Student: How does a nanobody grip a surface that mixes greasy side chains with exposed backbone? This site, on a lipoprotein from Pseudoalteromonas, has helices bearing aromatic and aliphatic residues, and a loop whose peptide groups need hydrogen bonds if they are taken out of water.

The target is: MKWMMALTTVSVIGIGLACNSIYSEFKFLQSNQNVQEISSSMYESIIWHIDIYNNPTFYSKTSQYFDDELINTVEYQQLQILASKQSTPMVYINVSNKDLLQTKLHFRKVLKIKADTKLFAQQK

The starting nanobody is: QVQLQESGGGLVQAGGSLKLSCTASGLTLDNYSLGWFRQIARKKREFVASIDVRSGNTNYLDSVKGRFIISRDDAKNTLYLQMNSLKPEDTAVYYCAAFEYQRIDGFLFATLYWGQGTQVTVSS

The two are predicted to dock like this:
């Protein structure tokens, strides 16, 4: 009798772990179905973070993601996780009416200024 | 409504110390981050220190590391900034800030709330 209860308990735990794994994969796939370029407000939130905190790790990750001139929602989520771990929260900047192209030109200029400052510091 | 009130500012000689306090009222949030910012005359507000209330993780502006200590008292809903080895360049209006977490379009953002500010003046 006790052994059958133990086997039942193990089976329930195993089923629960398998269901949790499937649920996690389903949420990940559902998130990936919405992979798109981030909004102007999200670009401005990144700019604000770089300007306010001047965090080199966050800057480096941002620059890496923007190599193809586009930051997608998955990459933004990674920046958000990094910011949270460093106690430097992402702040929402509502610019929903701002043109995306103009926002990205500003974004590129901000990243270039940070790169040029580092380059000047390496020059003798 | 979240309301933040700073106190403890004043005039101090270089090398001296001050302890700023920020009392919060109207807080209904179970999770937020707290921080200190400052505005040096005619400049943009800049980050000084933050603390994540869930993890206790802190972050500091490089120029204040080792001199300033952020802390909090949960029972009193009070945030502190201990400022040691003060320099004339630390002269600014110091603002308490609260970061209220919320999800916007599935992403975690902070809404930023400000206190009224307290003046710190460091004489040479």
């Amino acid at each position: 009798m006790k052994w059958m209860m133990a086997l039942t308990t193990v089976s329930v735990i195993g089923i629960g772990l398998a269901c949790n794994s499937i649920y996690s994969e389903f949420k990940f796939l559902q998130s990936n179905q919405n992979v798109q370029e981030i909004s102007s407000s999200m670009y401005e939130s990144i700019i604000w973070h770089i300007d306010i905190y001047n965090n080199p790790t966050f800057y480096s990750k941002t620059s890496q993601y923007f190599d193809d001139e586009l930051i997608n929602t998955v990459e933004y989520q990674q920046l958000q996780i990094l910011a949270s771990k460093q106690s430097t929260p992402m702040v929402y900047i509502n610019v929903s009416n701002k043109d995306l192209l103009q926002t990205k030109l500003h974004f590129r200029k901000v990243l270039k200024i940070k790169a040029d400052t580092k380059l000047f510091a390496q020059q003798k | 409504q979240v309301q933040l009130q700073e106190s403890g500012g004043g005039l101090v000689q270089a090398g001296g110390s001050l302890k700023l306090s920020c009392t919060a009222s109207g807080l209904t949030l179970d999770n937020y981050s707290l921080g200190w910012f400052r505005q040096i005359a005619r400049k943009k507000r800049e980050f000084v220190a933050s603390i994540d209330v869930r993890s206790g993780n802190t972050n500091y502006l490089d120029s204040v590391k080792g001199r300033f200590i952020i802390s909090r008292d949960d029972a009193k809903n009070t945030l502190y900034l201990q400022m040691n080895s003060l320099k004339p360049e630390d002269t600014a209006v110091y603002y308490c800030a609260a970061f209220e977490y919320q999800r916007i379009d599935g992403f975690l953002f902070a809404t930023l709330y400000w206190g009224q500010g307290t003046q710190v003046t460091v004489s040479s």

Tutor: Every structure and binding change here is a computational prediction, with no measurement behind it. Numbering runs sequentially along each chain, without an antibody scheme. Initially, the binder's CDR3 covers target loop residues P89 to Y92 and nearby helices, CDR2 reaches target S87, and framework residues F37 and F47 meet target I52. Each candidate is compared with the parent, the best design so far.

Student: What happens with F99Q, F107V and L108E in CDR3?

Tutor: The candidate is far less likely to bind, by the model, and has no reliable placement. In the parent, F99 covers target P89 and V91, while F107 nestles among target M42, T73, Y76, Q77 and Q80. Losing both rings plausibly costs hydrophobic contact, though the new charge may also matter.

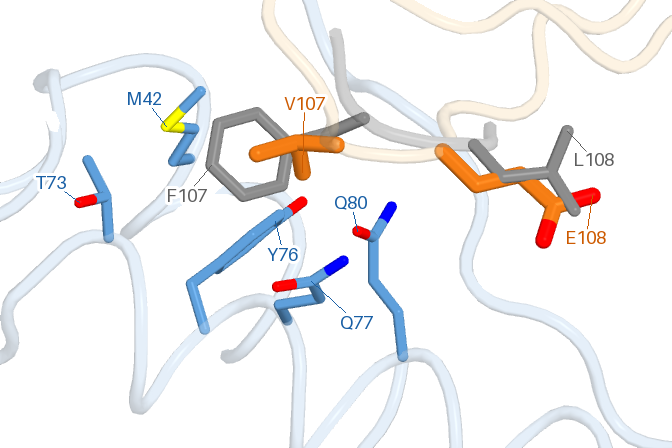
F107V and L108E near target M42, Y76 and Q80, with old side chains gray, new ones orange and target residues blue. Dashes in these pictures mark polar contacts in a single prediction; only those that persist from model to model count as bonds in the text.

Student: And N59E, Y101E and L108G?

Tutor: The model makes binding much less likely. Binder N59 originally grazes target Q86 to T88, Y101 rests on target P89, and the L108 backbone hydrogen-bonds to target Q80. The new contacts are uncertain; added charges or a floppier CDR3 could be responsible.

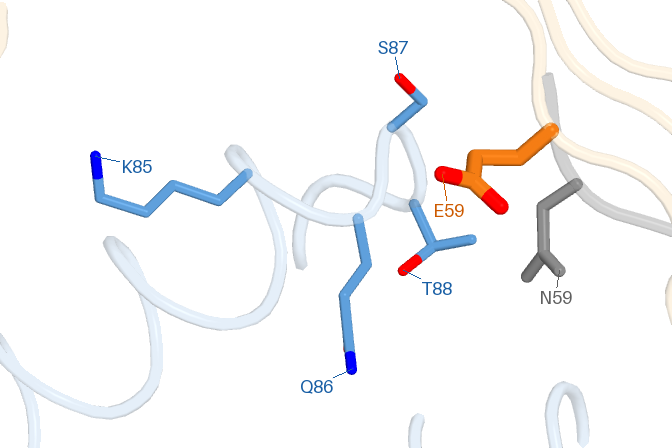
N59E beside target K85, Q86, S87 and T88.

Student: What about N59D, F99A, Y101W and A110G?

Tutor: This too is far less likely to bind, by the model, with no dependable complex. Alanine removes the F99 ring, and glycine may loosen the stretch where binder A110 pairs its backbone with target M90 and Y92. The substitutions' effects cannot be separated.

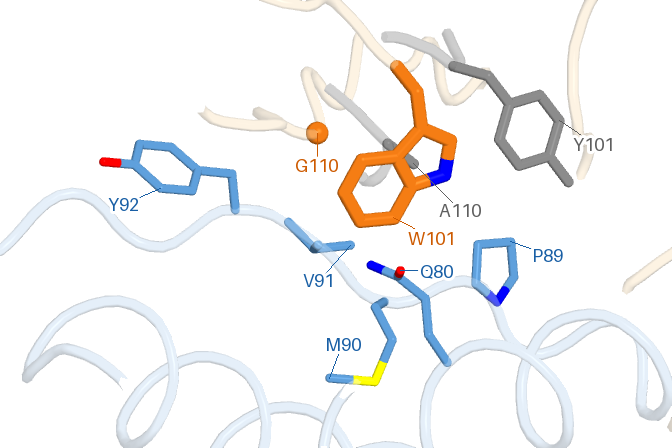
A110G and Y101W laid onto the parent's pose, near target P89 to Y92.

Student: How do F107S, L108S and F109L fare?

Tutor: Predicted binding becomes much less likely. The parent's F109 lies against target Y76, M90, V91 and Y92, bridging helix and loop beside binder F107. No trustworthy arrangement emerges, but smaller side chains would presumably leave that surface poorly covered.

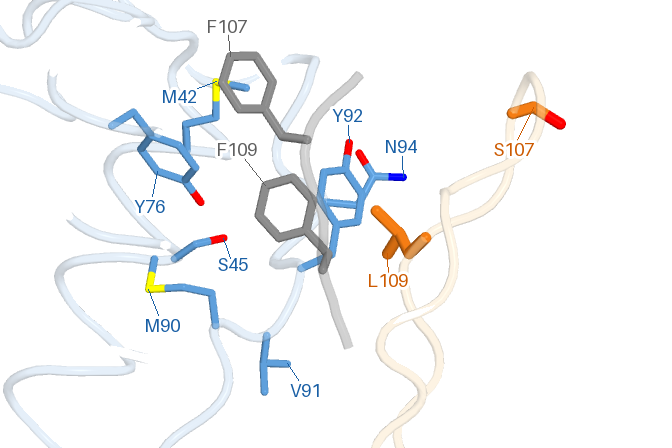
F109L and F107S laid onto the parent's pose, near target M42, Y76 and Y92.

Student: What does L108V do alone?

Tutor: It leaves the modelled likelihood of binding about the same, so the parent stays. Valine keeps the hydrogen bond to target Q80, as one might expect for a bond made by the binder's backbone. Extra contacts elsewhere, with target I52 and P89, bring no clear benefit.

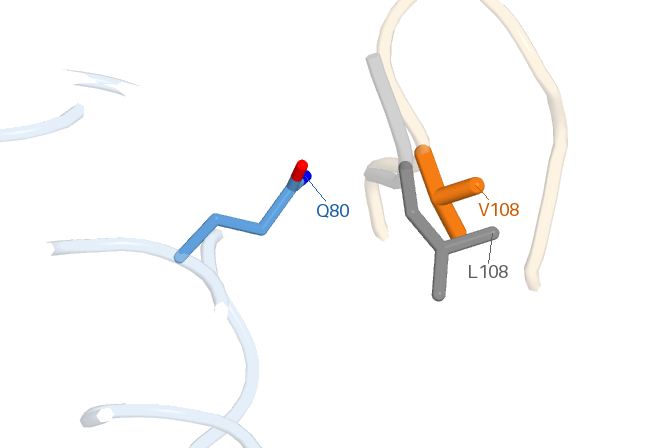
L108V beside target Q80.

Student: Suppose S50W, I104D and F107Y come together.

Tutor: That candidate is far less likely to bind, by the model, and its position is unresolved. In the parent, CDR2's small S50 hydrogen-bonds to the target S87 backbone, and I104 leans on target Y92. Tryptophan may crowd the loop, aspartate suits an aromatic face poorly, and tyrosine adds a hydroxyl to accommodate.

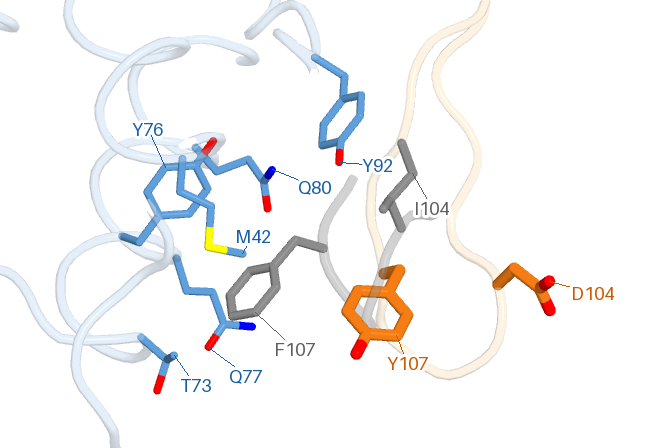
F107Y and I104D laid onto the parent's pose, near target Y76, Q80 and Y92.

Student: And S50N, D52N, F107Y and L108I?

Tutor: Binding is less likely in the prediction, again without a settled placement. Binder D52 only brushes target S87 beforehand. Disturbing the S50 hydrogen bond or the F107 fit could explain it, but both candidates containing F107Y also alter position 50, so tyrosine cannot be singled out.

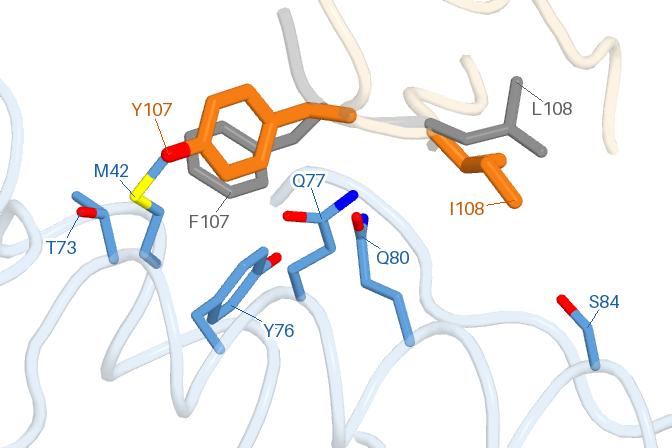
F107Y and L108I near target M42, Y76, Q80 and S84.

Student: What does L112P do, toward the end of CDR3?

Tutor: It makes the nanobody more likely to bind, by the model, and gives a new parent. Leucine touches target W48 and V91, whereas proline keeps only V91. However, binder F37 gains contact with target Y53, and binder F47 forms a backbone hydrogen bond with target I52. Proline restricts the backbone, which may help seat the framework. The F47 bond also appears with L108V, so it is probably not the whole explanation.

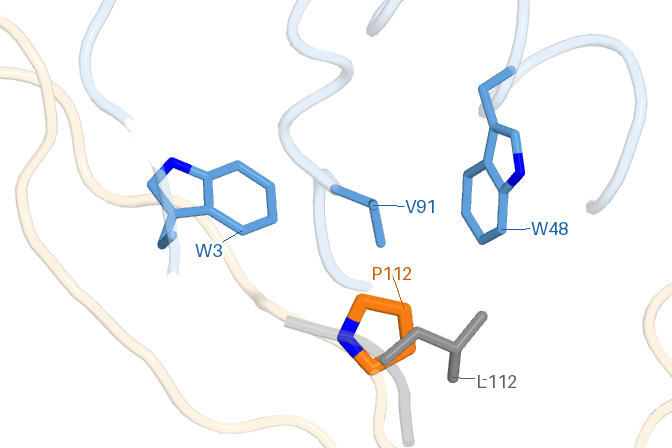
L112P with target W3, W48 and V91.

Student: How about Y32F, S50T, F109Y and T111Y?

Tutor: The model finds this more likely to bind, and all four carry forward. Binder Y109 adds a hydrogen bond to target Y76 and still lies against Y76, V91 and Y92, though no longer M90. Binder T50 keeps the bond to target S87, while F32 in CDR1 and Y111 in CDR3 make no lasting contact. Target P89 trades binder Y101 for A110. The added hydrogen bond is an attractive explanation, but nothing isolates it.

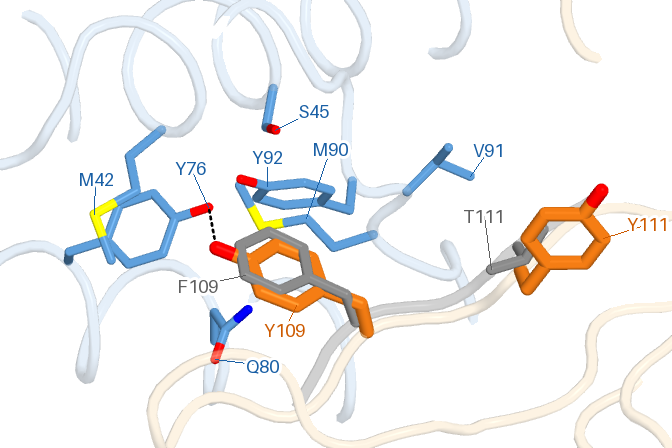
F109Y and T111Y near target Y76, M90, V91 and Y92.

Student: What follows from F99W, I104Y and L108H?

Tutor: A much lower chance of binding, by the model, with no credible docking. The parent's F99 fits against target P89 and V91, and its I104 against target Y92. Larger rings may overfill those spaces, although histidine could also contribute.

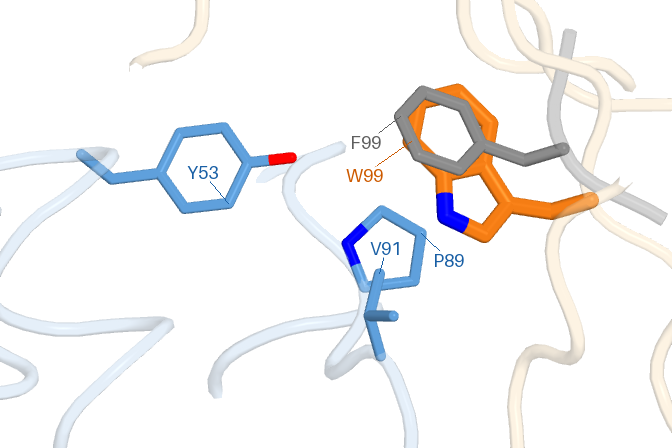
F99W near target Y53, P89 and V91.

Student: And F99R by itself?

Tutor: That alone makes predicted binding far less likely. The new contacts cannot be assigned, but the loss belongs to this position. Target P89 and V91 offer hydrocarbon surfaces, which probably suit a phenyl ring and give arginine's charge little compensation for leaving water.

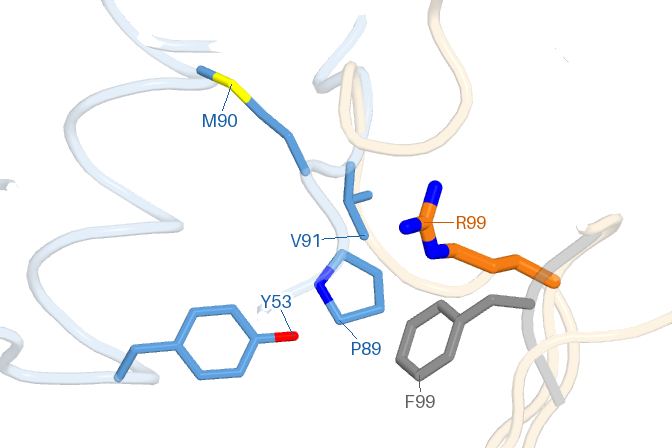
F99R laid onto the parent's pose, near target Y53, P89 and V91.

Student: What about I104V, L108V and P112S?

Tutor: By the model, the candidate is much less likely to bind. V104 still meets target Y92 and V108 still bonds to target Q80, but S112 only skims target V91. Binder A110 exchanges target P89 for V91 and Y92, and binder R45 reaches target I52. Since L108V is tolerated earlier, I suspect the lost proline or the shortened residue 104, though these contacts hardly explain so large a drop.

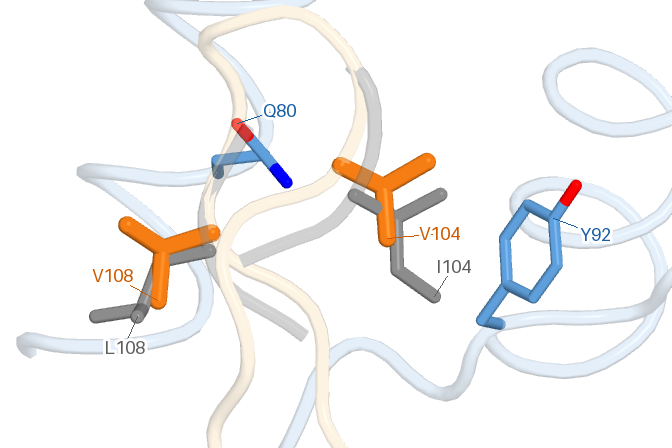
L108V and I104V with target Q80 and Y92.

Student: What does Y101P do?

Tutor: The candidate is about as likely to bind as the parent, by the model, and is not kept. In this parent Y101 only grazes target P89, so losing that touch apparently costs little. Binder Y109 also regains target M90.

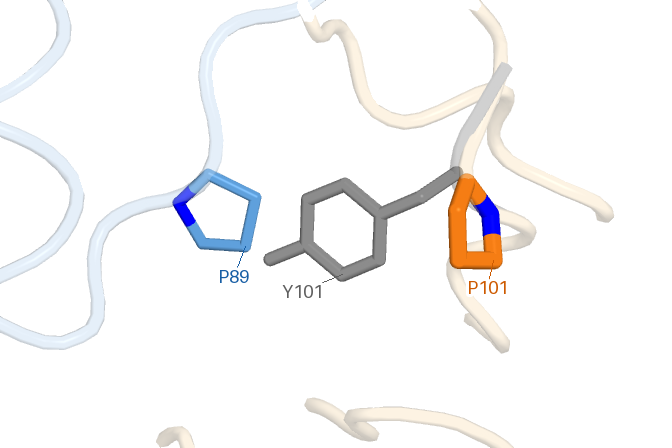
Y101P beside target P89.

Student: And L108I?

Tutor: The predicted chance of binding is essentially unchanged, and leucine stays. Isoleucine preserves the backbone hydrogen bond to target Q80, as valine does, suggesting that aliphatic shape matters little here.

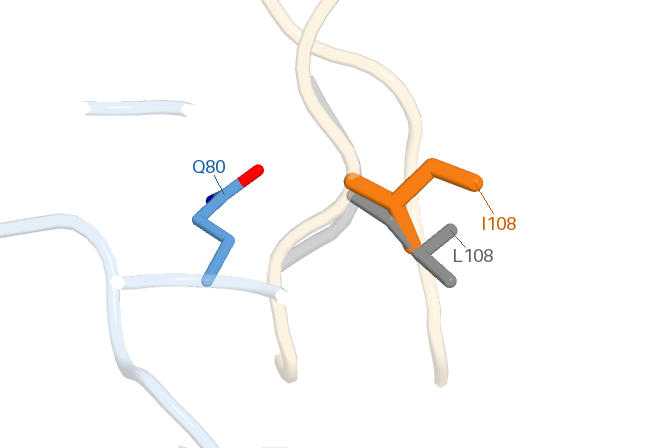
L108I beside target Q80.

Student: How do N31I, N59S and L108N fare?

Tutor: Together they make binding more likely, by the model, and this becomes the parent. In CDR2, S59 retains the hydrogen bond that N59 by now makes to the target Q86 backbone, and adds contact with target S87. N108 keeps the backbone bond to target Q80, while I31 in CDR1 has no persistent contact. The binder shifts, and its F32 meets target P89. A smaller serine may let the loop sit closer, but the credit belongs to the set.

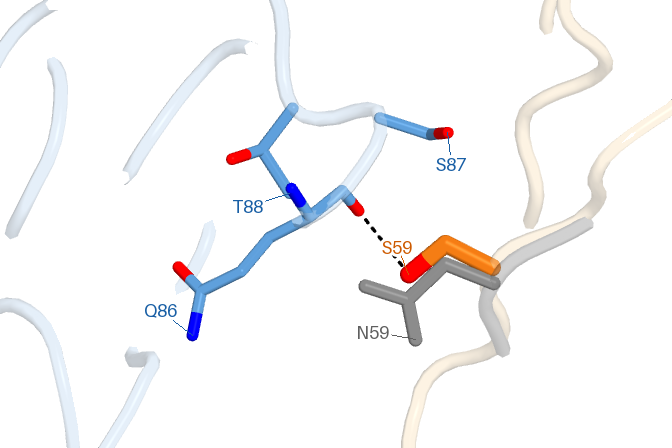
N59S near target Q86, S87 and T88, with the old binder laid onto the new pose.

Student: What happens with L34F, R54I and F99R?

Tutor: Modelled binding is far less likely, with no well-defined complex. Neither L34 in CDR1 nor R54 in CDR2 consistently touches the target in the parent, whereas F99 rests on target P89. F99R is damaging alone in an earlier parent, so it may suffice here.

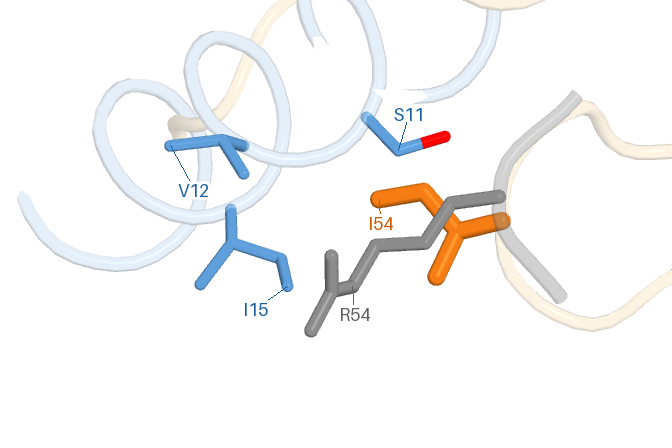
R54I laid onto the parent's pose, near target S11, V12 and I15.

Student: And F32L, V53P and F107R?

Tutor: The model rates this much less likely to bind. R107 keeps target M42 and Y76 but loses T73, Q77 and Q80. The binder moves, its residue 32 leaves target P89, and its S59 loses the bond to target Q86. Arginine probably replaces the ring poorly, although P53, itself without a stable contact, could distort CDR2.

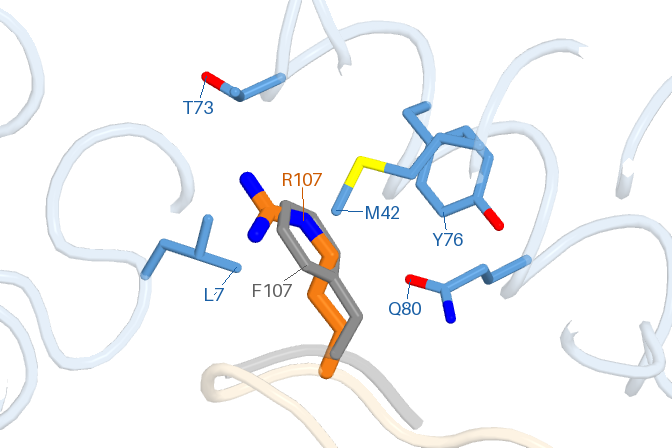
F107R near target M42, T73, Y76 and Q80, with the old binder laid onto the new pose.

Student: What does V53A do alone?

Tutor: It leaves the candidate less likely to bind, by the model. Neither side chain holds a contact with the target, yet the binder shifts and its F32 loses target P89. Valine may support the binding loops indirectly.

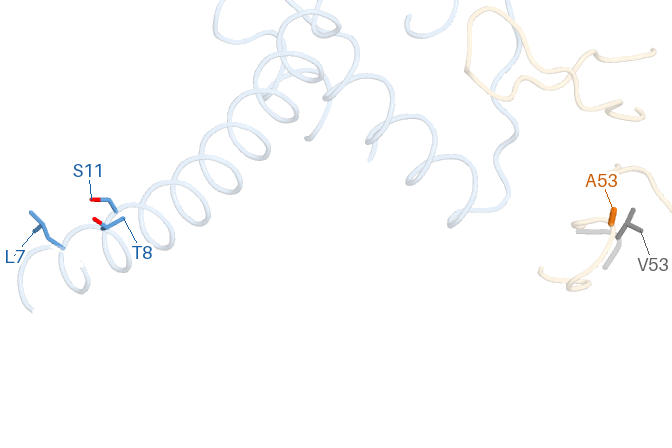
V53A with target L7, T8 and S11.

Student: Which design comes out best overall?

Tutor: The one carrying N31I, Y32F, S50T, N59S, L108N, F109Y, T111Y and L112P. By the model, it is far more likely to bind than the start, and its interface is confidently predicted.

Its sequence is: QVQLQESGGGLVQAGGSLKLSCTASGLTLDIFSLGWFRQIARKKREFVATIDVRSGNTSYLDSVKGRFIISRDDAKNTLYLQMNSLKPEDTAVYYCAAFEYQRIDGFNYAYPYWGQGTQVTVSS

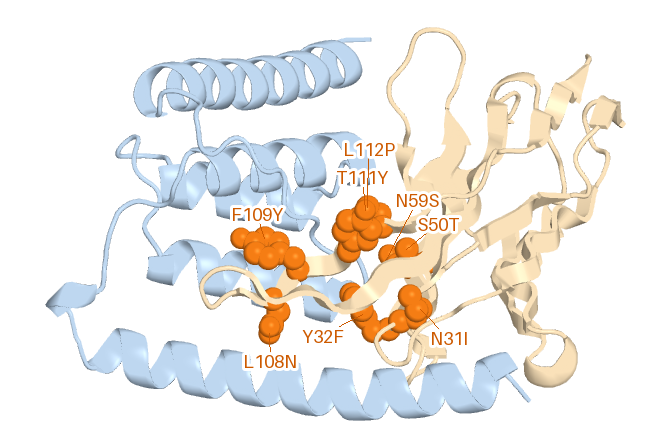
The final complex, with the target pale blue, the binder pale orange and side chains that differ from the start as orange spheres.

Student: So what does this target want from a binder?

Tutor: The predictions favor hydrophobic cover combined with hydrogen bonds to the target's backbone. In CDR3, that means F99 on target P89, F107 against the helical patch around target M42 and Y76, I104 on target Y92, and Y109 bridging target Y76 and the loop. Binder A110 pairs with the target M90 backbone, and proline is preferred at 112, beside target V91.

In CDR2, the small hydroxyl residues T50 and S59 suit the backbone of target S87 and Q86. Binder F32 adds cover on target P89, framework F37 and F47 hold target I52 and Y53, and binder K44 forms a salt bridge with target D51.

Binder positions 101 and 108 allow some variation. The predictions argue most directly against arginine at 99 and trimming V53 to alanine. Less certainly, because those substitutions come in groups, they discourage removing the rings at 107 and 109, putting bulk at 50, or giving up P112.